Minibinder designs against glycine cleavage system H protein

The target is glycine cleavage system H protein from Basidiomycota.

Target sequence: MSLRALARPVAAALRAPRFTAAPRVAGVRFGSTTRFSKDHEWVTYDDATKIGVVGITDYAQKALGDVVFVELPQEGTEVEEGESIGAVESVKAASDIYAPVSGVVEAINEALGDQPSLLNKSPEQDGWLAKIKVSDEGQFLALLDAEAYKAHCEGA

Starting binder sequence: SLPAWKGTELYANARNAARYLRERRGDLVPDLDEYFREHVPDRASRREMLAAFREWLREVRRRLEAAQ

Predicted complex (target, then binder):
Amino acid sequence: MSLRALARPVAAALRAPRFTAAPRVAGVRFGSTTRFSKDHEWVTYDDATKIGVVGITDYAQKALGDVVFVELPQEGTEVEEGESIGAVESVKAASDIYAPVSGVVEAINEALGDQPSLLNKSPEQDGWLAKIKVSDEGQFLALLDAEAYKAHCEGA
Amino acid sequence: SLPAWKGTELYANARNAARYLRERRGDLVPDLDEYFREHVPDRASRREMLAAFREWLREVRRRLEAAQ
């Protein structure tokens, strides 16, 4: 049984409801989306600002072990998708950081200089690496969504 | 006369890494400052300093593996 708004219109006073969608354009906040590279970077992208926040996944930090040093790019640097832009050094291993998207580095997480262990404690929140002003949104859309990334980690 | 690299943020971060490692594995971790004095020019570029630090880390890892 469907509940139907009764269209018992008062004559001329009633037009078909014109519900303008709320300005959910500002609900770009519901459009803040996270995607993943095959190299175990995450990107949380805000399509209103064109800023992608980049970090390493929980999977990556577990594989690295205790992180002792992080090399970050310089702010203002233009980076290309797939380019090595930094490195994470742990007690066990070194891993390059690859740019998951092209753009300009707008910010770096300077806390990682003093506290590289943030990558272990909070890899997907406080342990962010860089913010990139994304130049090619298609590159972001081509990244793995959460389900595809999970499959990637399981099929390795 | 202190080498210019001692005043850099990169060296400060490398020293923090070295301190973390020495707290865990003391006798296996070579002295970072001594290593830099031997291998890093006084006015080294950031790239030269990073290369030296990465070599130092490789030596630490080698020693940790050999001790197992």

All structures and binding effects here come from computation rather than measurement.

1. Claim: the design with lysine in place of Arg54 binds better than its parent, the best design so far (here, the starting binder). Agree or disagree? Prediction: agree, it binds far better. On binder helix 3, arginine forms a salt bridge with target Glu89, whereas lysine pairs with target Glu71. The charge is unchanged, so the new partner may explain the gain. This design becomes the parent.

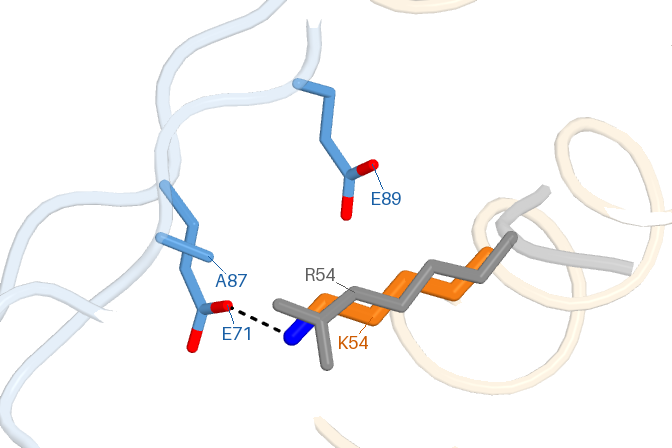
Lysine (orange) in place of Arg54 (gray), with target Glu71, Ala87 and Glu89 (blue). These views use one predicted model apiece and draw its polar contacts as dashes; the text counts only contacts that most of the models share.

2. Does putting isoleucine in place of Ala14 and leucine in place of Phe53 reduce affinity? Prediction: yes, affinity seems to fall sharply. On binder helix 1, isoleucine rests against target Phe69, which alanine only grazes. Leucine keeps the Phe69 contact on helix 3, but binder Asn13 loses its own. The fit around this ring may suffer, though neither mutation can be blamed alone. The parent stays.

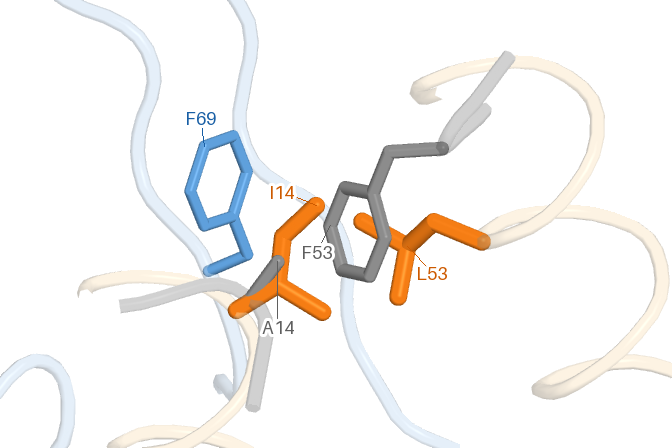
Isoleucine in place of Ala14 and leucine in place of Phe53, with target Phe69.

3. Evaluate asparagine in place of Leu50: better binder, worse binder, or equivalent? Prediction: a much worse binder. Leucine on helix 3 lies against target Phe69 and Glu71, while the new design cannot be placed reliably on the target. A polar amide probably covers the aromatic ring poorly. Leu50 is kept.

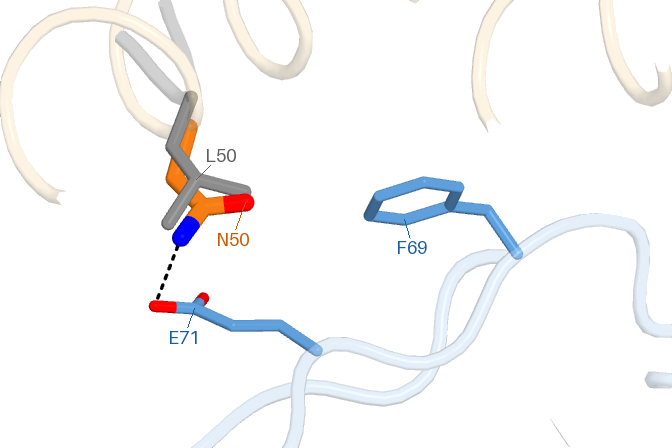
Asparagine in place of Leu50, with target Phe69 and Glu71.

4. With arginine in place of Ala12 and methionine in place of Ala14, is the effect on affinity positive, negative, or null? Prediction: positive. On helix 1, position 12 goes from no stable contact to a salt bridge with target Asp114, and flexible methionine settles against target Phe69, which alanine scarcely reaches. Binder Leu10 and Arg46 also gain contacts with target Phe69 and Gln74, respectively. Either mutation or both could be responsible, and both pass into the new parent.

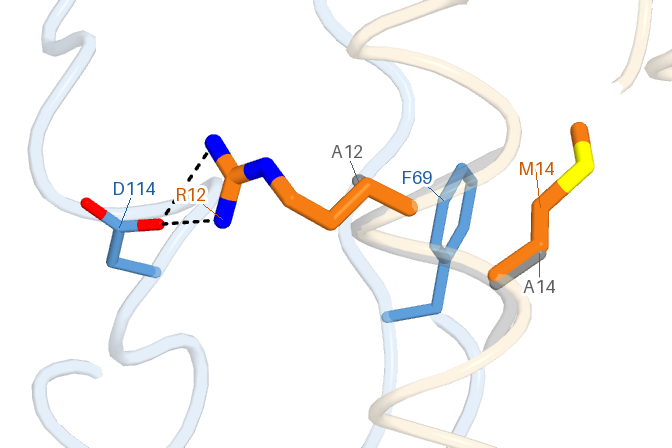
Arginine in place of Ala12 and methionine in place of Ala14, with target Phe69 and Asp114.

5. Does the design with aspartate in place of Arg61 show enhanced affinity over the parent? Prediction: no, greatly diminished. From helix 3, arginine forms a salt bridge with target Glu89, hydrogen-bonds to the target backbone at Ser90 and Ala93, and leans on target Lys92 and Ala93. The new design has no dependable binding pose. Aspartate cannot donate those hydrogen bonds and may repel Glu89. Arg61 stays.

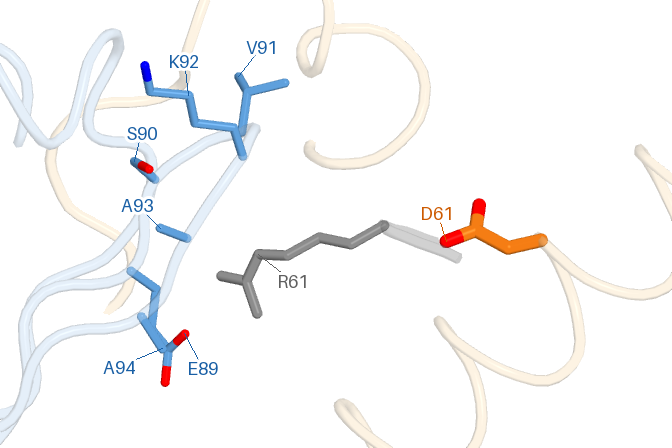
Aspartate in place of Arg61, overlaid on the parent's pose, with target Glu89 through Ala94.

6. Claim: the design with threonine in place of Arg61 binds better than the parent. Agree or disagree? Prediction: disagree; it binds far worse. Again the placement is uncertain. Threonine is neutral, so repulsion cannot explain both results. The position more likely needs arginine's reach and charge to engage target Glu89 and the nearby backbone. The parent is unchanged.

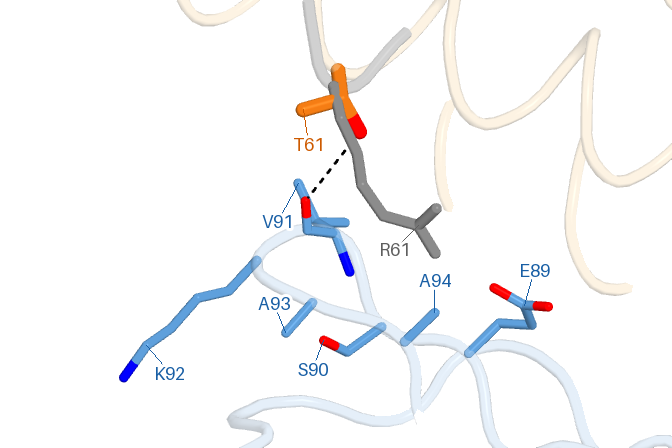
Threonine in place of Arg61, with target Glu89 through Ala94.

7. Does putting leucine in place of Ala17 and serine in place of Leu21 reduce affinity? Prediction: yes, it seems to drop steeply. On the parent's helix 1, Ala17 meets target Val68, and Leu21 meets target Val68 and Val91. No convincing complex emerges for the new design. Leucine may crowd a tight spot, or serine may give up nonpolar contact; the effects cannot be separated. Neither mutation is kept.

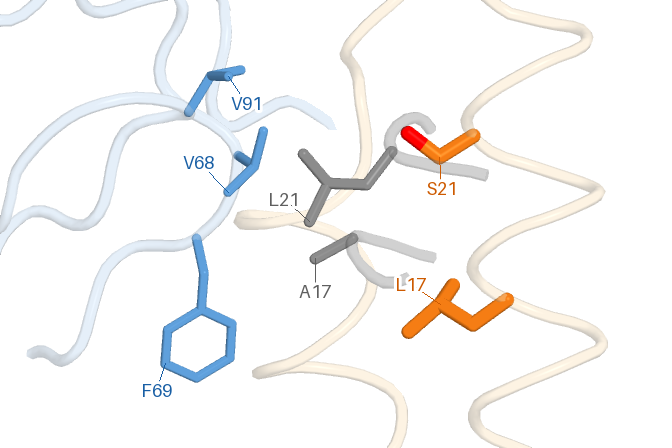
Leucine in place of Ala17 and serine in place of Leu21, overlaid on the parent's pose, with target Val68, Phe69 and Val91.

8. Evaluate tryptophan in place of Met14: better binder, worse binder, or equivalent? Prediction: a far worse binder. Methionine fits against target Phe69, but with tryptophan the binder's position is unresolved. The rigid double ring may be too bulky for a space that accepts a flexible chain. Met14 remains.

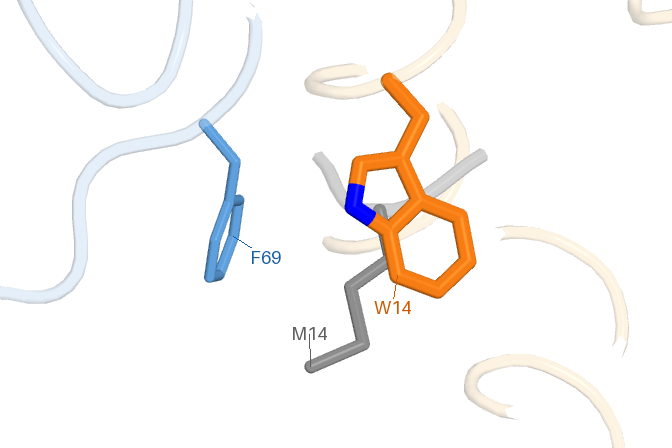
Tryptophan in place of Met14, with target Phe69.

9. With methionine in place of Leu21 and tyrosine in place of Leu50, is the effect on affinity positive, negative, or null? Prediction: strongly negative. Methionine still touches target Val68 but loses Val91. Tyrosine retains target Phe69 and Glu71, adding packing and a hydrogen bond with Glu89. Meanwhile, binder Arg46 loses its hydrogen bond to the backbone of target Leu72 and its contact with Gln74. The losses appear to outweigh the additions, though each mutation's share is unknown. The parent stays.

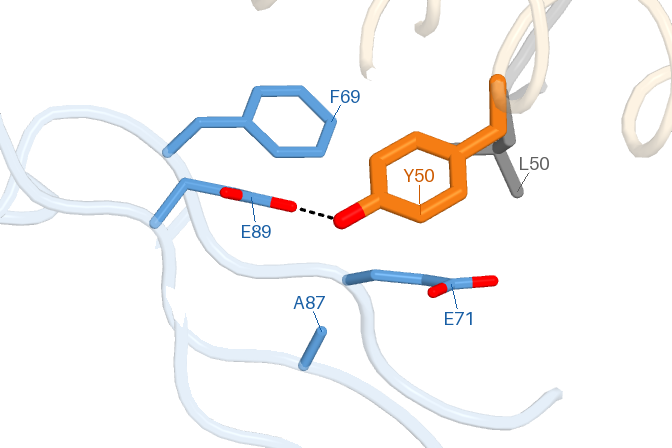
Tyrosine in place of Leu50, with target Phe69, Glu71, Ala87 and Glu89.

10. Does the design with arginine in place of Lys54 show enhanced affinity over the parent? Prediction: no, comparable. Arginine now forms the same salt bridge as lysine, with target Glu71, whereas in the starting binder it pairs with target Glu89. This suggests that reaching Glu71 matters more than which positive residue does so. The parent keeps Lys54.

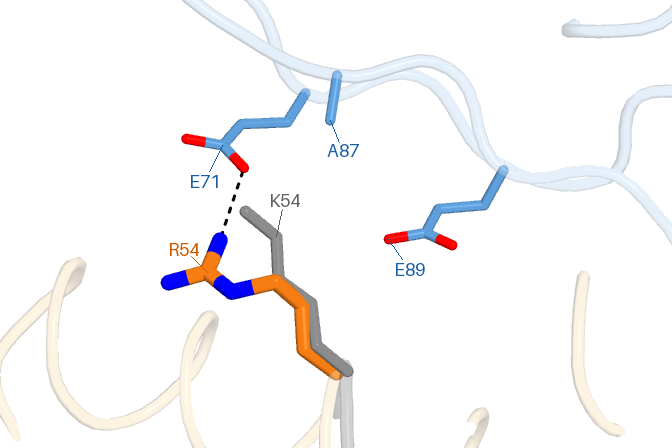
Arginine in place of Lys54, with target Glu71, Ala87 and Glu89.

11. Claim: the design with lysine in place of both Arg46 and Leu64 binds better than the parent. Agree or disagree? Prediction: disagree; it binds much worse. Both positions lie on helix 3. Lys46 holds no lasting contact, giving up arginine's grip on the target's Leu72 backbone and Gln74. Position 64 only brushes target Val91 with either residue. The contacts point toward position 46, but neither mutation is tested alone. Both are dropped.

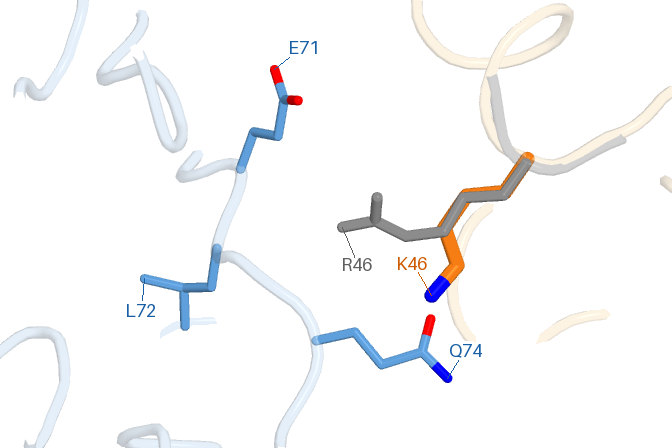
Lysine in place of Arg46, with target Glu71, Leu72 and Gln74.

12. Does putting arginine in place of Leu10 and tyrosine in place of Phe53 reduce affinity? Prediction: yes, it seems to decrease greatly. The parent's Leu10, on helix 1, and Phe53, on helix 3, both press against target Phe69. The new design lacks a trustworthy pose. Adding a charge, a hydroxyl or both may disrupt this nonpolar cluster. The parent stands.

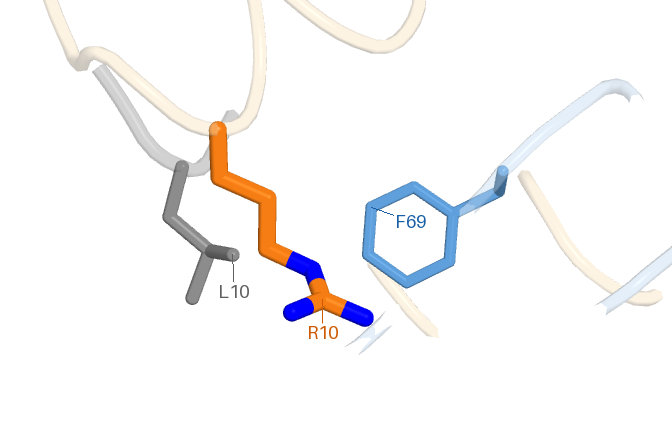
Arginine in place of Leu10, with target Phe69.

13. Evaluate leucine in place of Lys54: better binder, worse binder, or equivalent? Prediction: a much worse binder. Leucine exchanges the salt bridge with target Glu71 for packing against target Glu89, and binder Arg46 loses contact with target Gln74. A new salt bridge between binder Arg24 and target Asp66 apparently cannot compensate. A nonpolar side chain seems ill suited to these glutamates, and Lys54 stays.

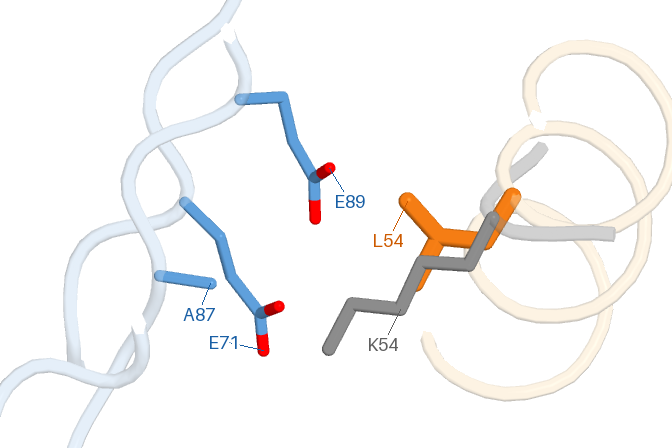
Leucine in place of Lys54, with target Glu71, Ala87 and Glu89.

14. With tyrosine in place of Lys54, is the effect on affinity positive, negative, or null? Prediction: strongly negative. The complex is too uncertain to assign new contacts. Like leucine, tyrosine lacks the positive charge needed for a salt bridge with target Glu71, a plausible cause of both results. The parent is retained.

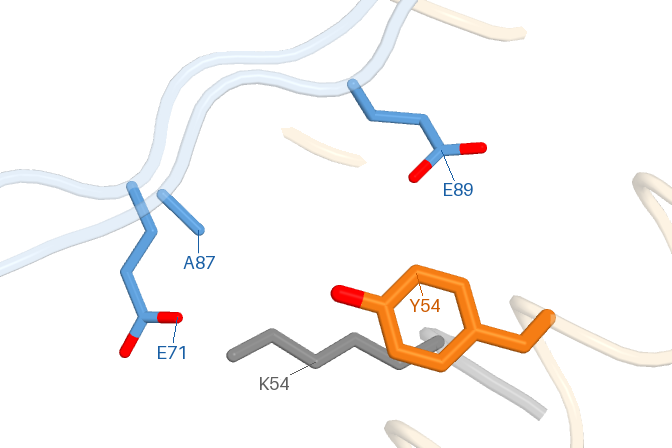
Tyrosine in place of Lys54, with target Glu71, Ala87 and Glu89.

15. Does the design with phenylalanine in place of Arg25 show enhanced affinity over the parent? Prediction: yes, enhanced. Arginine on helix 1 has no persistent target contact, while phenylalanine lies against Val91 in a target loop. Binder Arg24 gains a salt bridge with target Asp66, although binder Leu21 loosens its contact with Val91. Covering the nonpolar valine with a ring probably helps, as may the salt bridge. This design becomes the parent.

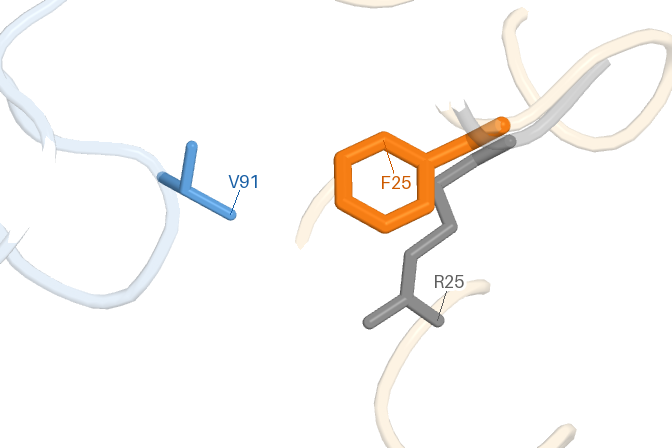
Phenylalanine in place of Arg25, with target Val91.

16. Claim: the design with glycine in place of Leu21 binds better than the parent. Agree or disagree? Prediction: disagree; it binds far worse. Leucine now only skims target Val68 and Val91. Glycine makes no stable contact, while binder Tyr20 gains packing against target Asp66. These small changes do not explain so large a loss; glycine may destabilize helix 1. Leu21 is kept.

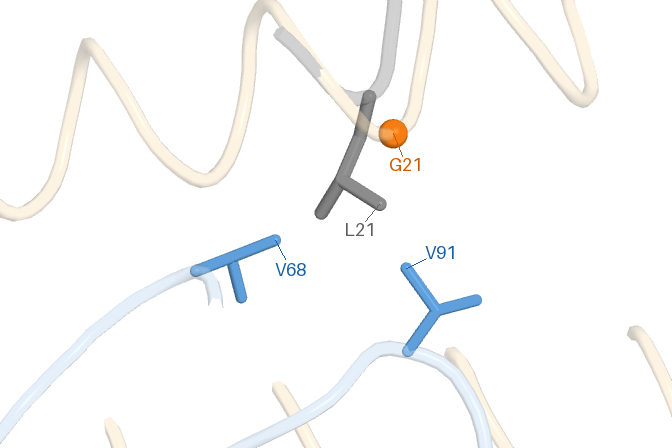
Glycine in place of Leu21, with target Val68 and Val91.

The best design carries arginine in place of Ala12, methionine in place of Ala14, phenylalanine in place of Arg25 and lysine in place of Arg54. It is predicted to bind far better than the starting binder, with a confidently modelled interface.

Final binder sequence: SLPAWKGTELYRNMRNAARYLRERFGDLVPDLDEYFREHVPDRASRREMLAAFKEWLREVRRRLEAAQ

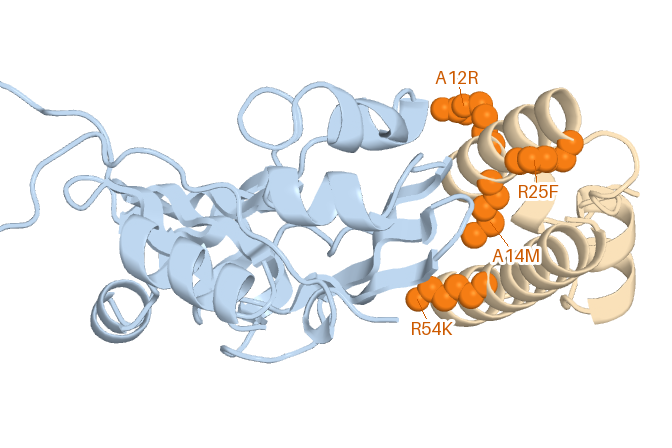
The final complex, with the target pale blue, the binder pale orange and side chains that differ from the start as orange spheres.

The predictions favor a nonpolar cluster around target Phe69, supplied by binder Leu10, Met14, Leu50 and Phe53, with Asn13 alongside. Small Ala17 and aromatic Tyr20 on the binder cover target Val68, and binder Phe25 covers target Val91, with binder Leu21 retained nearby.

They also favor long, positive binder side chains at the polar sites: lysine or arginine at position 54 reaching target Glu71, Arg61 engaging target Glu89 and the adjoining backbone, and Arg46 holding the backbone of target Leu72. Binder Tyr20 and Arg24 pair with target Asp66, and binder Leu57 rests on target Glu89. The role of binder Arg12 is less certain, since its salt bridge is not among the final contacts.

The predictions disfavor uncharged replacements at binder position 54, short ones at 61, asparagine at 50, tryptophan at 14 and glycine at 21. Mutations at positions 10, 17, 46, 53 and 64 fare poorly too, but that evidence comes only from pairs.